# Minibinder variants against a bacterial polymerase beta nucleotidyltransferase domain-containing protein

The target is a polymerase beta nucleotidyltransferase domain-containing protein from bacteria.

Target sequence: MPKREIAELDLSPRHLAVLRQLLAQYAPQAQVWVYGSRVTGGAHEGSDLDIVLRNPANLNQAIAVWCDLQEALRESDLPMLIDLHDWARLPPEFQRNIERAYVELQPGDEA

Starting binder: GLTEKEKKEKLRLIKIWFKEVAKKLKERIKKDPNNERARKYLFYAEHYGGWGLANVETDDDINELYEIFKDYHRVFMSN

All structures and binding outcomes described here are computed predictions, not measurements.

1. Can the binder replacements Y48V, E64D and E67G be expected to help engage the target? No, predicted binding is weaker than for the starting design, which is kept. Originally, binder Tyr48 hydrogen-bonds to target His85, while binder Glu64 and Glu67 lie against target Trp66 and form salt bridges with target Arg89 and Arg74, respectively. Shorter side chains may fail to reach these partners, but the mutant cannot be placed reliably.

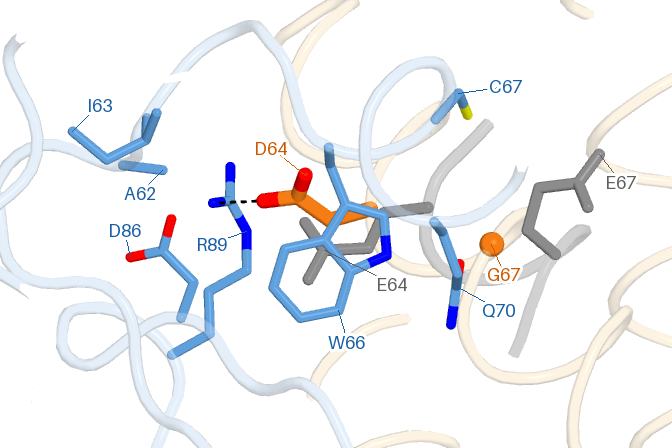
E64D and E67G near target Trp66, Cys67 and Arg89, with old side chains gray, new ones orange and target residues blue. Only one of the repeated predictions is pictured each time, with dashes for its possible hydrogen bonds; a bond that most other predictions lack is treated as absent in the text.

2. Is the Y41F, Y44R and D61G mutant predicted to strengthen or weaken binding? It is predicted to weaken it greatly. In the starting binder, Tyr41 and Tyr44 hydrogen-bond to target Asp48 and Asp83, respectively, and binder Asp61 pairs with target Arg89. All three bonding groups are removed together and the new pose is uncertain, so no single replacement can be blamed.

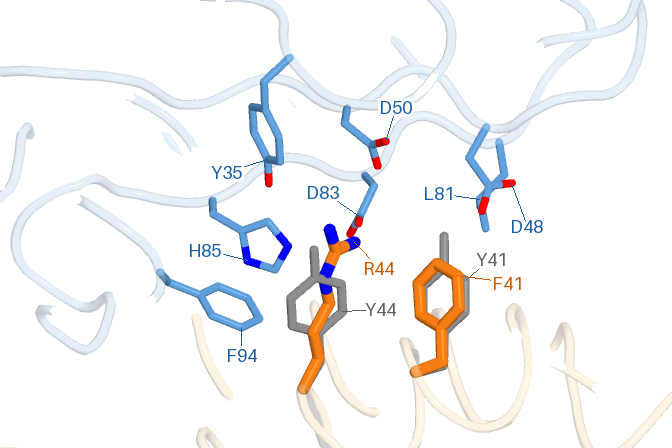
Y44R and Y41F, overlaid on the earlier pose, near target Asp48, Asp83, His85 and Phe94.

3. What binding outcome is expected from Y41M, F43I and Y44H? Predicted binding is severely impaired. Binder Tyr41 normally rests on target Asp48, Leu81 and Asp83, while binder Phe43 and Tyr44 both meet target Phe94. Exchanging these large rings plausibly costs both packing and hydrogen bonds, although the mutant's own contacts remain unclear.

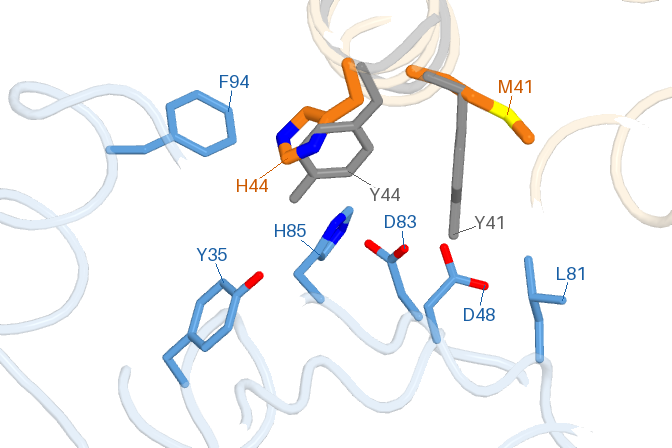
Y44H and Y41M, overlaid on the earlier pose, near target Leu81, Asp83 and Phe94.

4. How does the I68L and D71K mutant compare with the best design so far? It is predicted to outperform it by a wide margin, and both replacements carry forward. Binder Leu68 touches target Trp66 just as isoleucine does. Binder Lys71 gives up aspartate's salt bridge to target Arg74, but keeps a hydrogen bond to target Gln70, lies along that residue and reaches the backbone of target Ile82. Binder Glu67 also loses its bridge to target Arg74, while binder Tyr72 gains a hydrogen bond to target Asp83 and binder Val75 meets target Leu81. Lysine's reach may help seat this helix, though neither replacement is tested alone.

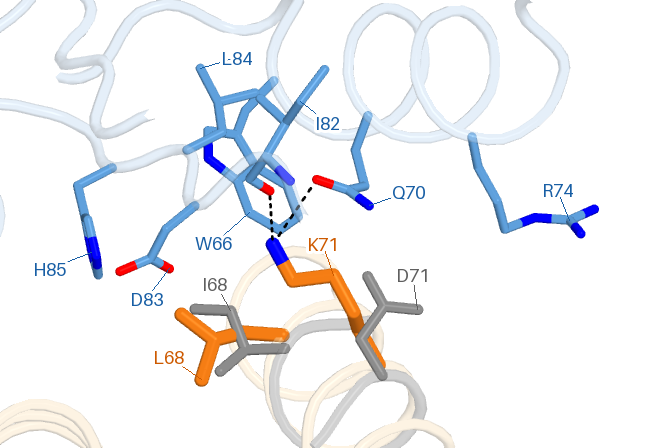
D71K and I68L near target Trp66, Gln70, Arg74 and Ile82.

5. Can H47L with Y48E be regarded as beneficial for engaging the target? No, the pair is predicted to be highly detrimental. Binder His47 hydrogen-bonds to the backbone of target Arg89 and touches target Pro91, while binder Tyr48 leans on target His85. Leucine's side chain cannot hydrogen-bond and glutamate offers no ring, which may explain the loss, but no dependable pose confirms it.

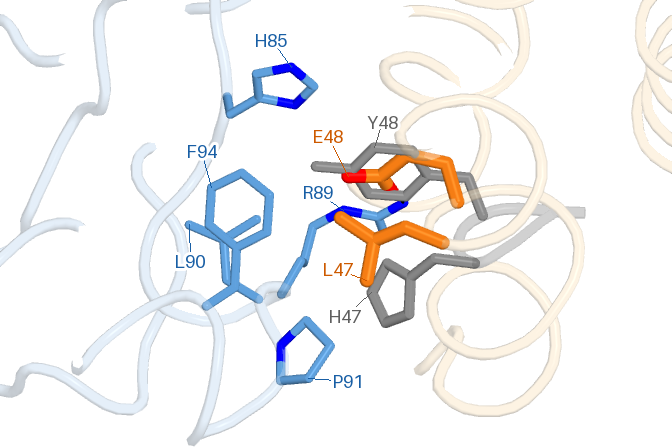
Y48E and H47L near target His85, Arg89 and Pro91.

6. Is Y41K predicted to strengthen or weaken binding? It is predicted to weaken it sharply. Binder Lys41 forms salt bridges with target Asp48, Asp50 and Asp83, but lacks tyrosine's packing against target Asp48 and Leu81. Binder Lys71 and Tyr72 gain contacts with target Asp83, whereas binder Lys40 loses its bridge to target Asp48 and binder Leu68 leaves target Trp66. Even on this acidic patch, complementary charge appears a poor substitute for a ring that both packs and hydrogen-bonds.

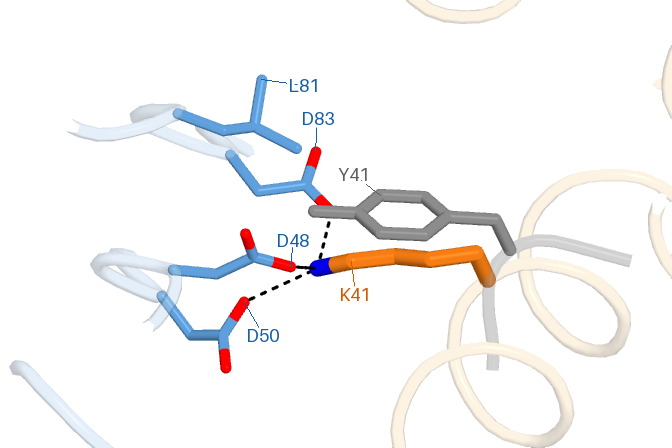
Y41K near target Asp48, Asp50, Leu81 and Asp83.

7. What becomes of binding with R74H and V75E? Predicted binding is essentially unchanged, and neither replacement is kept. Binder Arg74 sits near the target's own Arg74, and histidine removes that like-charge pairing without making a lasting contact. Binder Glu75 touches target Leu81 as valine does. This end of the third helix seems tolerant, unless the two effects cancel.

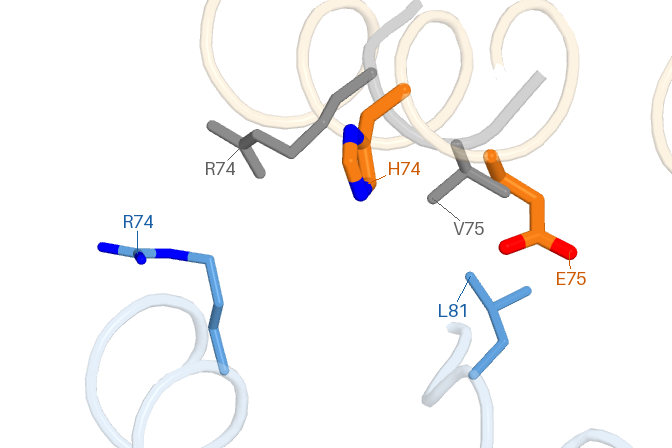
V75E and R74H near target Arg74 and Leu81.

8. How does D32N fare against the best design so far? It probably matches it in predicted binding and is not retained. Binder residue 32 lies in a loop, where neither aspartate nor asparagine makes persistent contact with the target, so its charge seems to matter little.

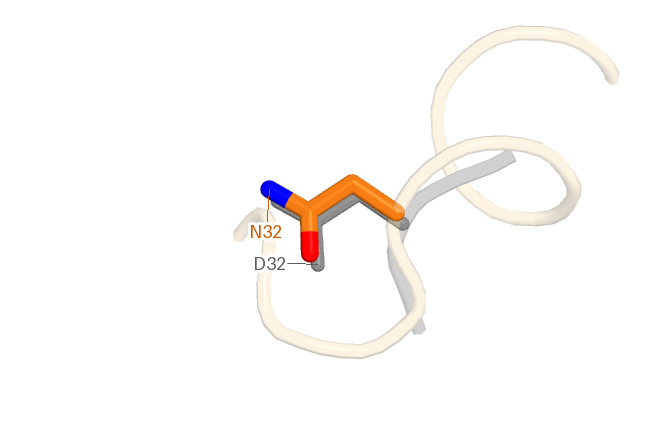
D32N, with no target residue close enough to be drawn.

9. Can N63R be expected to benefit binding? No, it is predicted to be inconsequential and is set aside. Binder residue 63, in the third helix, only grazes target Cys67 as either asparagine or arginine. The extra length and charge find no new partner.

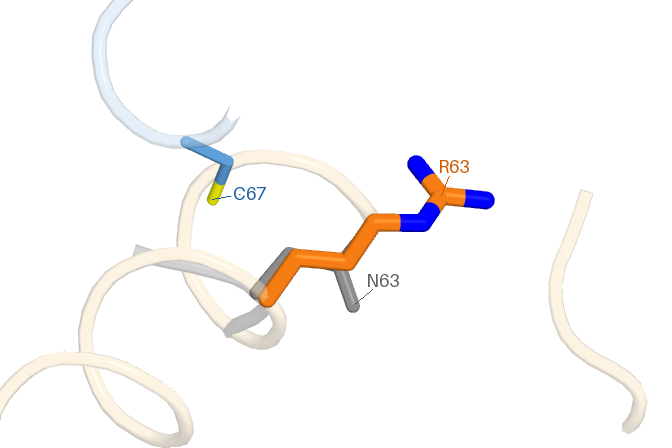
N63R near target Cys67.

10. Are Y72L and R74N predicted to tighten or loosen binding? They are predicted to loosen it greatly. Leucine cannot supply binder Tyr72's hydrogen bond to target Asp83, and the mutant has no clear placement. Since mutant 7 tolerates losing binder Arg74, the tyrosine is the likelier cause, though this pair does not isolate it.

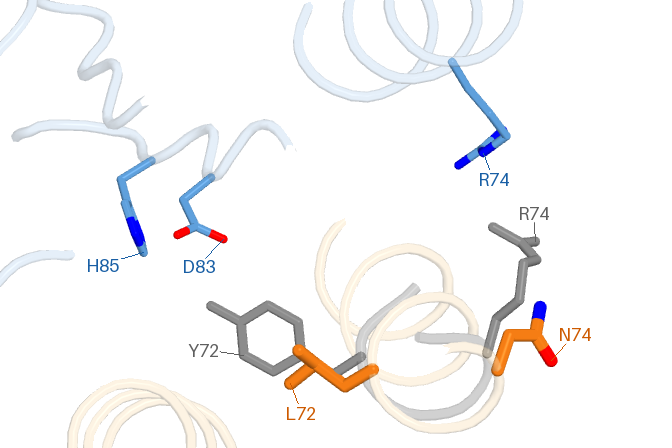
Y72L and R74N near target Arg74, Asp83 and His85.

11. What is the binding outcome of Y41N? Predicted binding is severely impaired, leaving the pose uncertain. Asparagine can hydrogen-bond but is probably too small to cover target Asp48, Leu81 and Asp83 as binder Tyr41 does. Together with Y41K, this suggests that polarity alone is insufficient here.

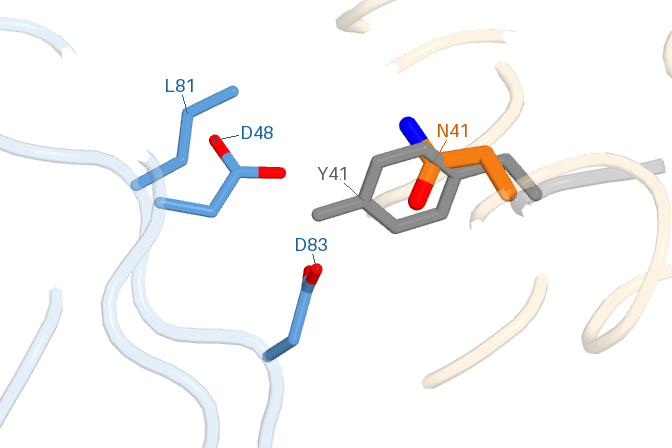
Y41N near target Asp48, Leu81 and Asp83.

12. How do K26R and H47F compare with the best design so far? The mutant is predicted to fall far short of it, with no trustworthy pose. Binder Lys26, in the first helix, has no stable target contact, so suspicion falls on binder position 47. Phenylalanine keeps a ring there but, like leucine, cannot make histidine's hydrogen bond to the backbone of target Arg89.

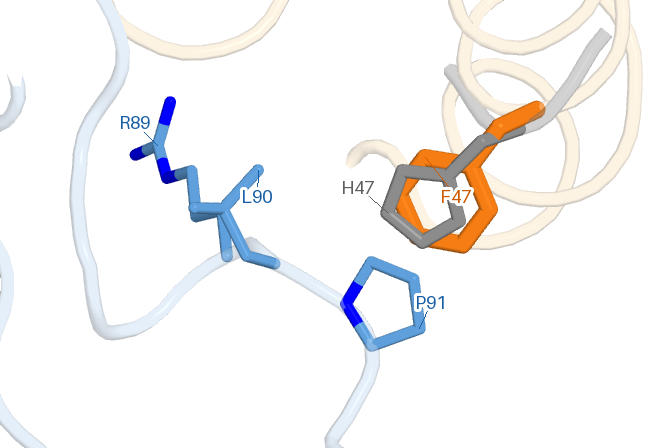
H47F near target Arg89, Leu90 and Pro91.

13. Can E64K, E67R and L68F be regarded as helpful? No, they are predicted to be very harmful to binding. All three original binder residues touch target Trp66, and binder Glu64 also pairs with target Arg89. Lysine might repel that arginine, and the bulkier side chains might crowd the tryptophan, but the new contacts cannot be established.

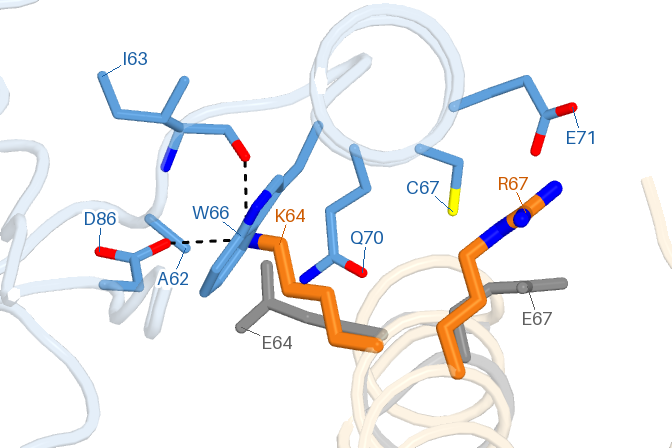
E64K and E67R near target Trp66, Cys67, Glu71 and Asp86.

14. Is the K40L, F43M and Y48F mutant expected to bind more strongly or more weakly? It is expected to bind much more weakly. Binder Lys40 loses the charge that pairs with target Asp48 and Asp50, binder Phe43 the ring that meets target Pro91 and Phe94, and binder Tyr48 the hydroxyl that bonds to target His85. The resulting pose is unreliable, and the separate costs are unknown.

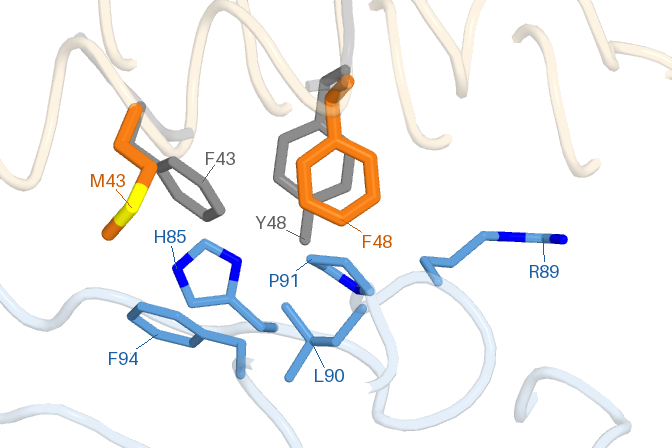
Y48F and F43M, overlaid on the earlier pose, near target His85, Pro91 and Phe94.

15. What does E64H do to binding? Predicted binding improves greatly, and the replacement carries forward. Binder Glu64 forms a salt bridge with target Arg89 but also sits near the negatively charged target Asp86. Histidine nestles against target Trp66 and Arg89, plausibly relieving that repulsion while adding a flat packing surface. Elsewhere, binder Tyr44 gains contact with target Leu90, and binder Glu67 and Leu68 lose theirs with target Trp66.

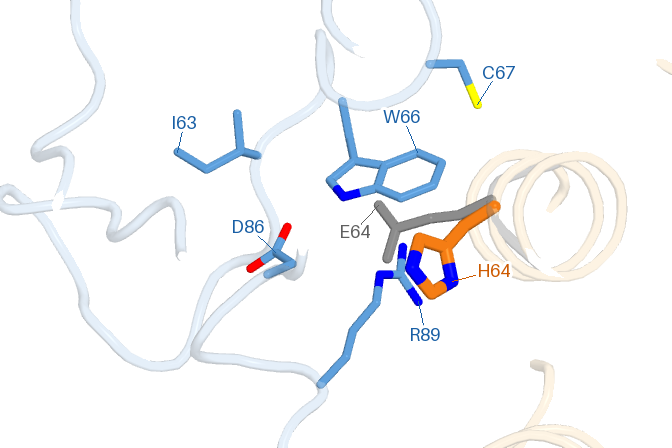
E64H near target Trp66, Asp86 and Arg89.

16. How does Y48N measure up to the best design so far? It is predicted to underperform it badly. Binder Tyr48 both presses against and hydrogen-bonds to target His85, whereas asparagine holds no consistent contact. The position seems to need tyrosine's long reach and polar tip, which also fits the mutants containing valine, glutamate or phenylalanine there.

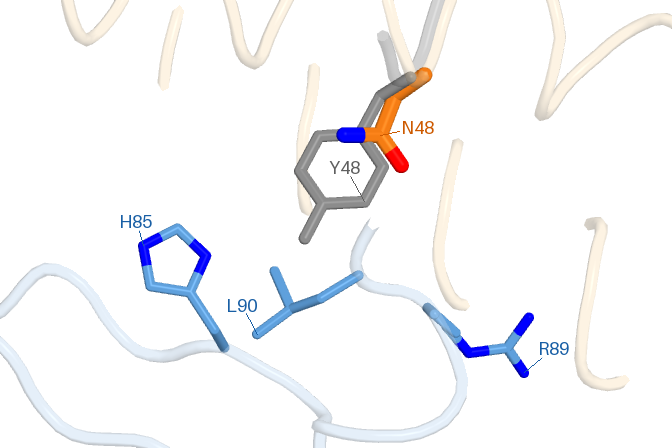
Y48N near target His85, Arg89 and Leu90.

17. Can F43A, E67L and N79E be expected to aid engagement of the target? Yes, they are predicted to be beneficial, and all three are kept. Binder Leu67 touches target Trp66, Cys67 and Glu71, where glutamate meets only the cysteine. Binder Ala43 merely brushes target Phe94, and binder residue 79 has no regular partner before or after. The binder also gains a salt bridge from Asp60 to target Arg89, and its Arg37 and Lys71 settle against target Asp48 and Leu81, respectively. Leucine's nonpolar surface may drive the gain, but its effect is not isolated.

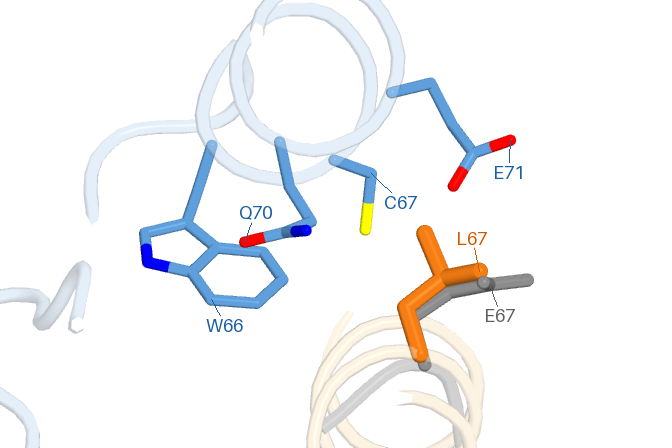
E67L near target Trp66, Cys67, Gln70 and Glu71.

The best design overall carries F43A, E64H, E67L, I68L, D71K and N79E. Its interface is modelled with confidence, and its predicted binding is far better than that of the starting design.

Final binder: GLTEKEKKEKLRLIKIWFKEVAKKLKERIKKDPNNERARKYLAYAEHYGGWGLANVETDDDINHLYLLFKKYHRVFMSE

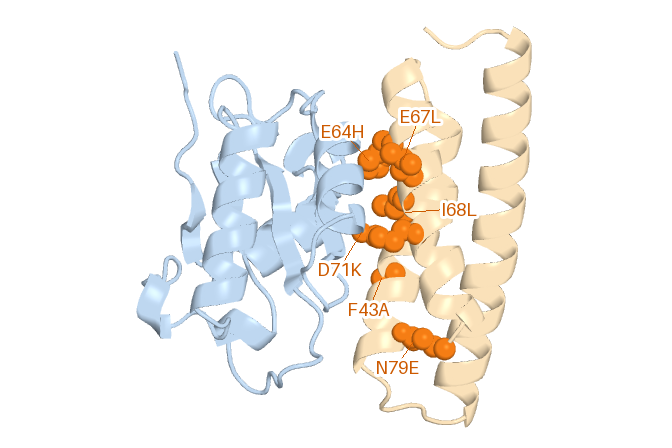
The final complex, with the target pale blue, the binder pale orange and side chains that differ from the start as orange spheres.

On the binder's second helix, the predictions most clearly favor Tyr41, against target Asp48, Leu81 and Asp83, and binder Tyr48, against target His85. Combined replacements give less direct support to the binder's positive Lys40 and its hydrogen-bonding rings Tyr44 and His47. A large side chain at binder position 43 appears dispensable.

On the third helix, the predictions favor histidine over glutamate at binder position 64, beside target Trp66 and Arg89. With less certainty about each one's share, they also favor the binder's nonpolar Leu67 and Leu68, its long Lys71 reaching the target backbone, and its Tyr72 bonding to target Asp83. They argue against shrinking the interface tyrosines, trading them for charged residues or stripping rings of their hydrogen-bonding groups. Additional salt bridges alone do not ensure stronger predicted binding to this target.